Designing a minibinder against arsenate reductase

The site on this alphaproteobacterial arsenate reductase offered little conventional hydrophobic surface. Its loops and helices presented mostly lysines, arginines, serines and threonines, so a binder had to pay for stripping water from charged and polar groups by supplying well-placed partners. All structures and outcomes here came from computational prediction and may not reflect real binding.

Target sequence: MITLYGIKTCETCRKATRALEEAGREVTVVDLRKDPPTTAFLEALIAAAPDKALNRSSATWRKLPDEEKARAETDLAGLLRDNPTLIKRPVIMDEDGGLYVGWNAETKFALGP

Starting binder: NQEVEDVIDDILDDLYNLADELGIKEPAKSEDELRRRGERLIERLGKGYEFSDVYRYVREAFFNQ

This is the structural model for those sequences.
Amino acid sequence: MITLYGIKTCETCRKATRALEEAGREVTVVDLRKDPPTTAFLEALIAAAPDKALNRSSATWRKLPDEEKARAETDLAGLLRDNPTLIKRPVIMDEDGGLYVGWNAETKFALGP
Amino acid sequence: NQEVEDVIDDILDDLYNLADELGIKEPAKSEDELRRRGERLIERLGKGYEFSDVYRYVREAFFNQ
């Protein structure tokens, strides 16, 4: 069972889910807005992907006041907990608990064909 | 409308990330215009709109500005 963390309105998340299912993987989707991640999950994500966890291209990031943006360096887990759409999407957990961030060549190589 | 704004934000987040992965240095010329176009499309389609239709419309505009 692969767990994909995303949102319903994320085309990349939808494409990744379909690709994994077509490769014969069983996928469960967790909605980051409806089921906000725990601080423990976010700390594990940041530890695994310290440079990728925050989506600096997001509209939420561009709209943040400067003092909130500064939290990216002082309390990133708290910032992501308060603003789930700042989390880089998708986050994919494999059957062994390994975490992959983004639907990119590295993730596809690890989980796909 | 906050729900509509969220949908458009989510689409634009995907497109900016896609542009970055493709190495496009000048992605959108006017983010505000893309938002307006997406919001007007949702308004015309009504509450039964298909996400895929809005995504494709905004994506086409994003790369053809």

The starting binder laid its acidic first helix across the site, with the second helix near target R62 and K63 and the third near target T9, E11 and R14. Each variant was made from, and compared with, the best design up to that point, called the reference.

1. F51R sent predicted binding sharply downward. The phenylalanine, on the binder's third helix, had rested against target T9 and R14, and with arginine there the binder could no longer be placed reliably. Trading a flat nonpolar ring for a positive charge beside R14 plausibly cost packing and added repulsion.

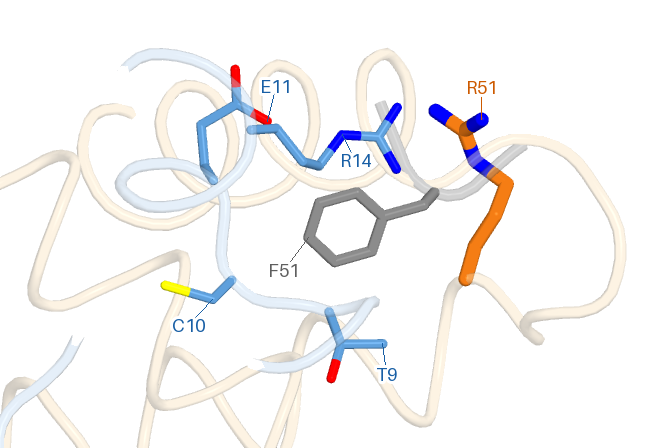
F51R overlaid on the earlier pose near target T9, E11 and R14, with the old side chain gray, the new one orange and target residues blue. Dashes in these pictures mark polar contacts in a single prediction; a bond that most other predictions lack is treated as absent in the text.

2. The predicted effect of R35L with S52T was weaker binding. Binder R35, on the second helix, had sat near the like charges of target R62 and K63, whereas leucine only grazed K63. Binder position 52 made no consistent contact as either residue, and binder V7 gained packing against target T9. Removing an apparent repulsion had brought no net benefit, though the loss could not be assigned to either mutation.

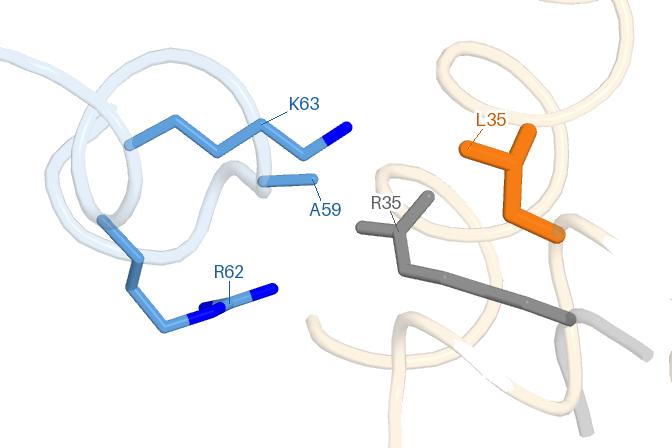
R35L beside target A59, R62 and K63.

3. D13M fared far worse than the reference in predicted binding. The aspartate, in the middle of the binder's first helix, had lain against target S58 and hydrogen-bonded to the backbone of A59. Methionine gave no dependable binding mode, probably because its longer, nonpolar side chain could not replace a carboxylate held close to the target backbone.

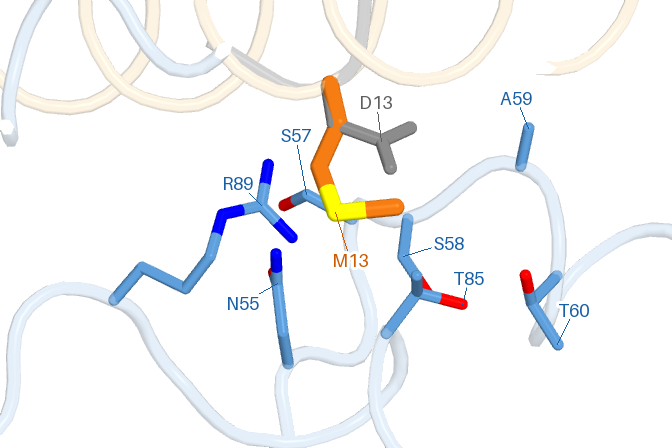
D13M overlaid on the earlier pose among target N55, S58, A59 and T60.

4. Relative to the reference, R35F was predicted to strongly disfavor complex formation. It removed the positive charge near target R62 and K63, yet the binder's placement became uncertain. Both hydrophobic replacements had now fared poorly, suggesting that this position suited a flexible polar side chain, although the contacts did not show what the arginine contributed.

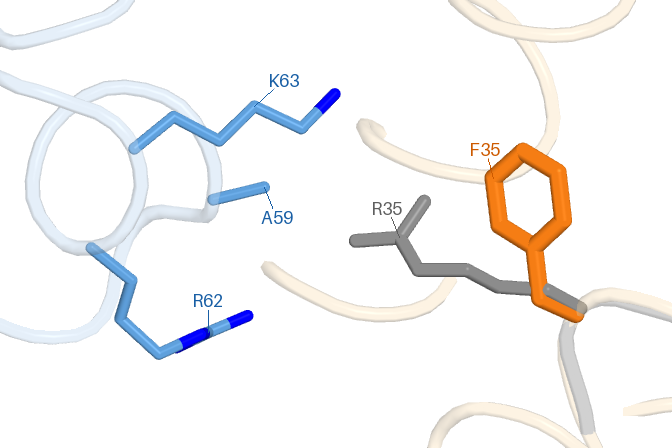
R35F overlaid on the earlier pose near target A59, R62 and K63.

5. With D14I, the complex was predicted to form much less readily. This first-helix aspartate had only brushed target C10, E11, T12 and R89, but isoleucine left no convincing arrangement of the two chains. Such light contact hardly explained the size of the loss; perhaps a negative charge near R89 mattered, or the branched side chain fitted badly.

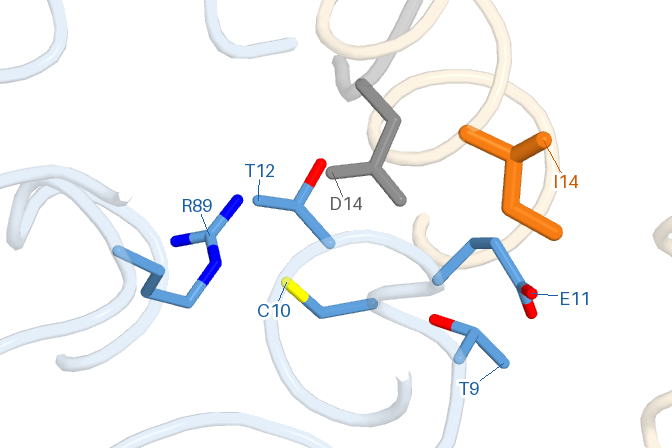
D14I near target C10, E11, T12 and R89.

6. For E31G, predicted binding fell steeply. The glutamate had tied the binder's second helix to target R62 through a salt bridge, and the glycine variant found no settled position on the target. Glycine both removes the charge and tends to destabilize a helix, and either could have contributed.

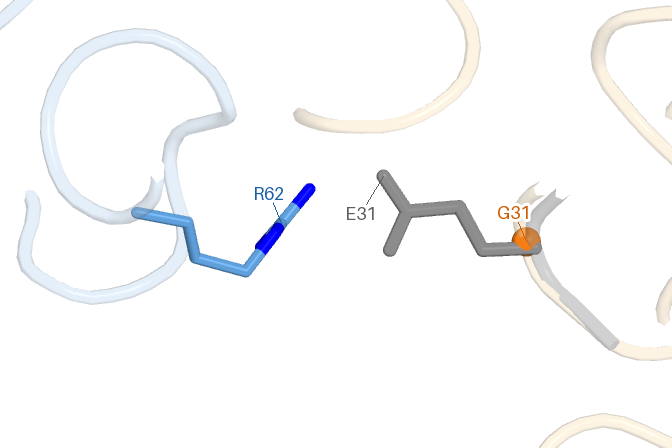
E31G overlaid on the earlier pose beside target R62.

7. N17Q moved predicted binding upward. The first-helix asparagine had hydrogen-bonded to target K88; glutamine instead lay along K88 and hydrogen-bonded to the backbone of R89. The extra methylene apparently let the same amide reach a less mobile partner. Binder D13 also gained a backbone hydrogen bond with target N55, and binder F51 met target E11, although binder R59 came near the like charge of target K15. This variant became the reference.

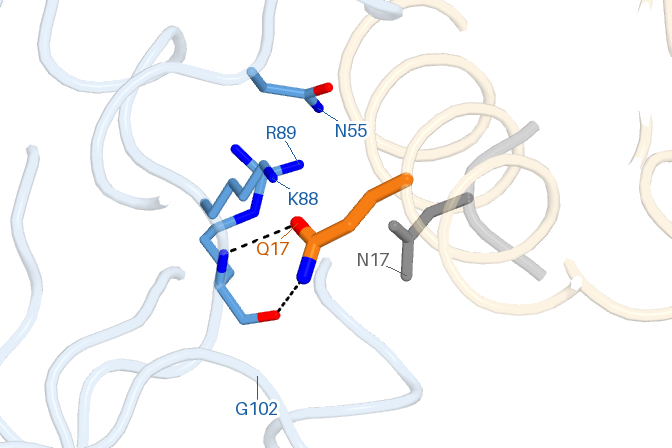
N17Q with target N55, K88, R89 and G102.

8. The predicted effect of D13E was much weaker binding. In the reference, binder D13 touched target S58 and formed hydrogen bonds involving N55, T60 and the A59 backbone. Glutamate kept the charge, yet no reliable complex emerged. Together with the methionine result, this suggested that the position needed a short side chain and that acidity alone was insufficient.

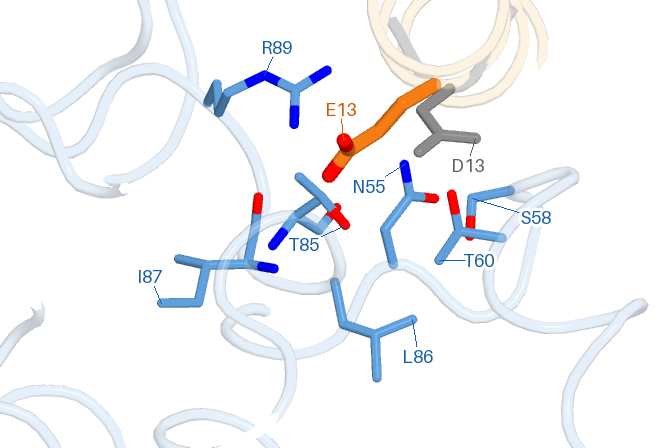
D13E overlaid on the earlier pose among target N55, S58, T60 and R89.

9. L12E with F51M came out far below the reference in predicted binding. Binder L12, on the first helix, had made no lasting target contact, while F51 had covered target T9, E11 and R14. The double mutant could not be positioned with any certainty. A charge at position 12 might have disturbed the binder's own fold, and methionine lacked the ring's flat face, but the effects were not separable.

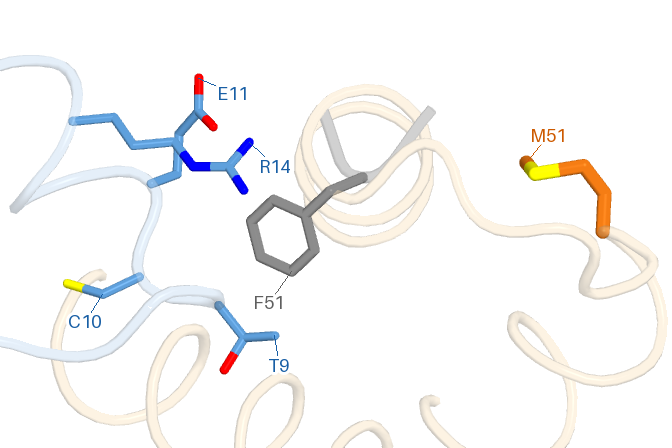
F51M overlaid on the earlier pose near target T9, E11 and R14.

10. Against the reference, D13W with Q17W was expected to greatly hinder association. These mutations replaced both the aspartate nestled against target S58 to T60 and the glutamine reaching target K88 and R89, and the binding mode became ill-defined. Bulky indoles on successive helical turns probably could not fit where smaller polar groups had, though neither was tested alone.

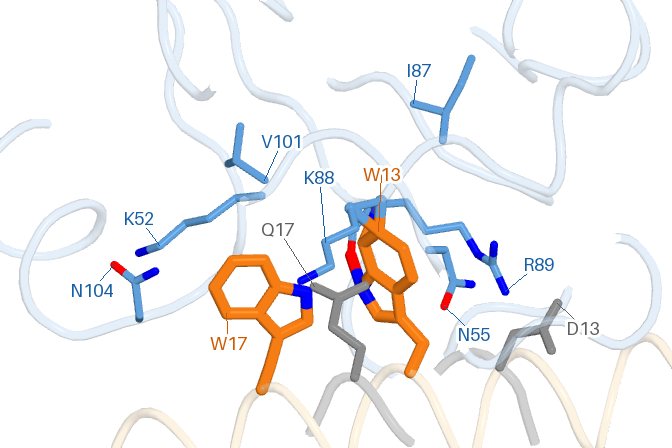
D13W and Q17W near target N55, K88, R89 and N104.

11. Upon E21R with F51M, the modelled complex formed far less readily. Binder E21, late in the first helix, had only skimmed target G102 and N104, while F51 had leaned on target T9, E11 and R14. No trustworthy placement remained. Methionine at 51 had again accompanied a large loss, but again alongside another mutation, so its share was unknown.

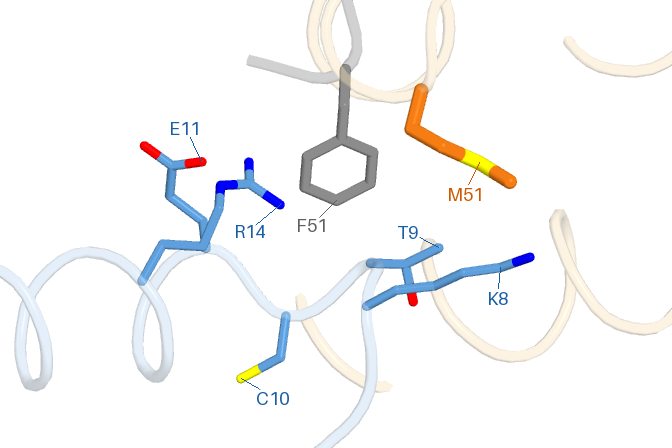
F51M beside target K8, T9, E11 and R14.

12. As for D10T, predicted binding dropped sharply. This first-helix aspartate had fitted against target I7 and T9, hydrogen-bonded to T9, formed a salt bridge with R33 and made a backbone hydrogen bond with R89. Threonine gave no well-defined complex. Its hydroxyl could not replace the charge, and its branching may also have suited the helix poorly.

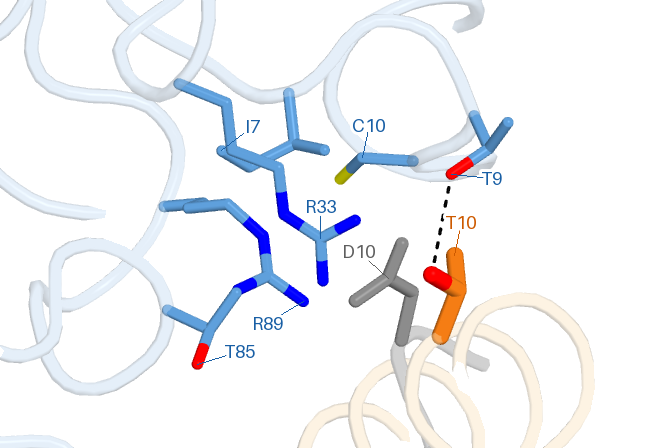
D10T among target I7, T9, R33 and R89.

13. E21R on its own pushed predicted binding far downward. The binder kept a defined position, with the arginine grazing target T12 instead of G102 and N104, but the first helix rearranged its contacts. Binder D10 and D13 lost their backbone hydrogen bonds with target R89 and N55, respectively, and the salt bridge to R89 passed from binder D14 to D13. New packing of binder D6 against target R33 and binder D9 against target A59 evidently did not compensate. Charge reversal near a basic surface may have shifted the helix, and this mutation could account for much of the loss in variant 11.

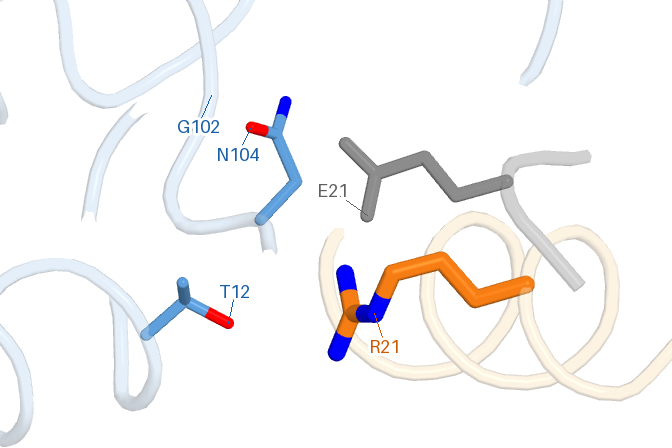
E21R near target T12, G102 and N104.

14. The predicted effect of D9Q with I24V was stronger binding. On the binder's first helix, D9 had formed a salt bridge with target K63; glutamine gave that up, settled against target A59 and hydrogen-bonded to T60. Binder loop residue 24 had no regular target contact before or after, while binder F51 exchanged target E11 for K8. The glutamine was the more obvious explanation, since an exposed salt bridge can be worth little, but it was not isolated. Both mutations entered the reference.

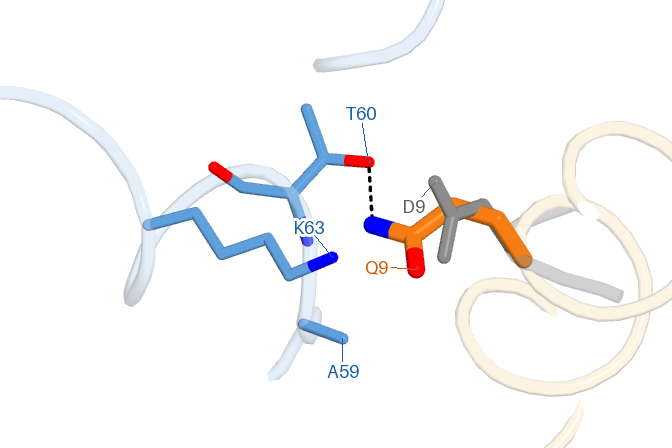
D9Q with target A59, T60 and K63.

15. Y16D rated far worse than the reference in predicted binding. The first-helix tyrosine had spread across target S57, S58 and R62 and hydrogen-bonded to R62. With aspartate, the binder's location was unresolved. A charge complementary to arginine was apparently no substitute for the reach and surface of the ring.

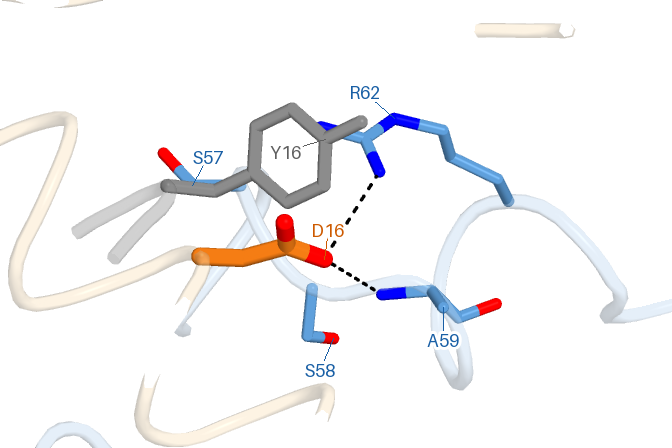
Y16D beside target S57, S58 and R62.

16. Relative to the reference, D20Y with E31A was predicted to weigh heavily against complex formation. Binder D20, on the first helix, had lain just within reach of target S57, and E31 had paired with target R62. The variant yielded no credible arrangement. Alanine, unlike glycine, favors helices, so losing the salt bridge was a plausible cause common to both mutations at 31, though the tyrosine could also have done harm.

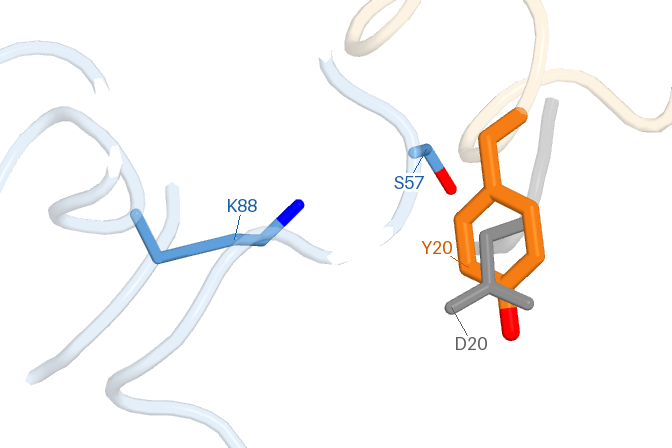
D20Y near target S57 and K88.

17. With L41A, the complex was expected to form more readily. Position 41, on the binder's second helix, made no sustained target contact as either residue, but binder Q9 gained a hydrogen bond to target K63. The smaller side chain may have let the helices settle differently; the contacts offered no direct explanation. The mutation was carried into the reference.

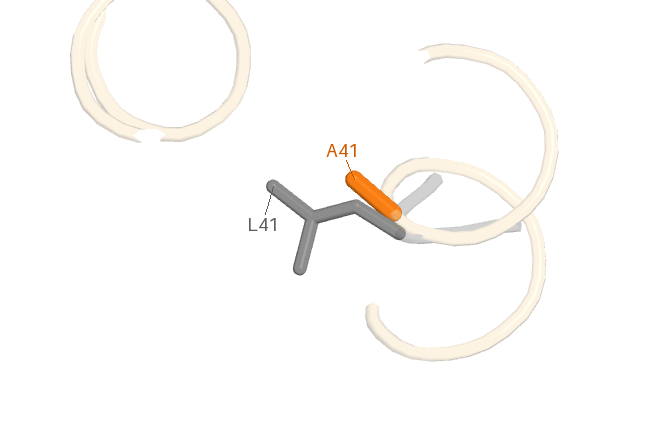
L41A, with no target residue close enough to be drawn.

18. For F51L, predicted binding went down. Leucine still touched target K8 and T9, as phenylalanine had, and binder I11 gained contact with T9. However, binder D10 lost its hydrogen bond to T9, and binder S52 lost those to target E11 and R14. Leucine preserved the binding mode where arginine had not, suggesting that nonpolar character helped here and that the ring better positioned the neighboring polar groups.

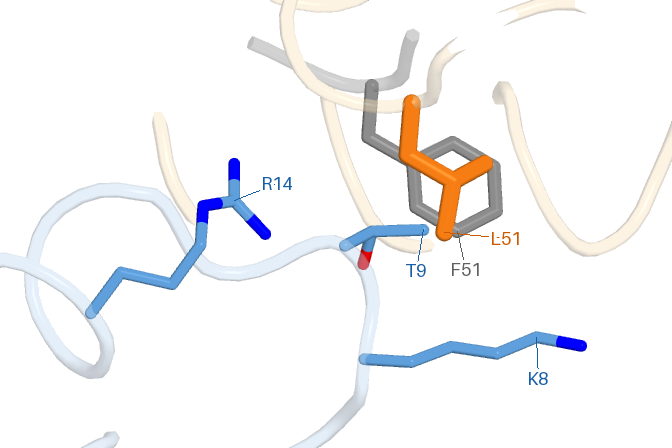
F51L beside target K8, T9 and R14.

The best design overall was variant 17, which carried D9Q, N17Q, I24V and L41A. It had a confidently modelled interface and was predicted to bind far better than the starting design.

Final binder: NQEVEDVIQDILDDLYQLADELGVKEPAKSEDELRRRGERAIERLGKGYEFSDVYRYVREAFFNQ

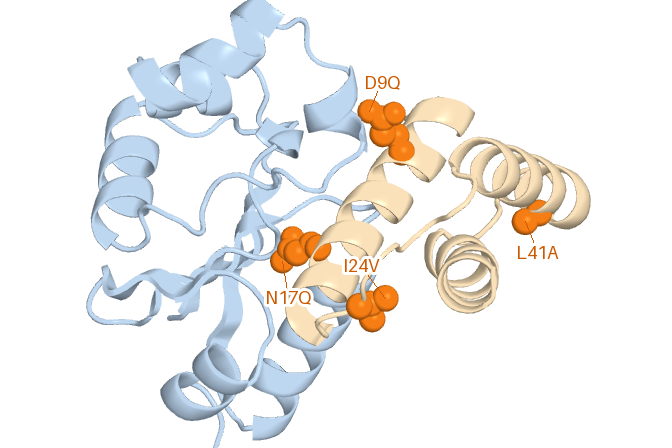
The final complex, with the target pale blue, the binder pale orange and side chains that differ from the start as orange spheres.

For this target, the predictions favored a first helix with closely fitted polar side chains. Aspartate suited binder position 10, facing target T9 and R33; position 13, against target S58 to T60; and position 14, paired with target R89. Glutamine was favored at 17, reaching the R89 backbone, and probably at 9, bridging target T60 and K63. Around this core, the preferred binder had tyrosine at 16 and glutamate at 31, both engaging target R62, and phenylalanine at 51 against target K8 and T9, with binder S52 hydrogen-bonding to target E11 and R14. Away from the interface, alanine was preferred to leucine at 41.

The predictions argued against lengthening binder residue 13, removing the acids at 10, 14 or 31, giving up the rings at 16 or 51, and placing arginine at 21 or 51. They also discouraged hydrophobic replacement of binder R35, despite its like-charged neighbors. On this basic surface, the length and shape of a side chain appeared to matter as much as its charge.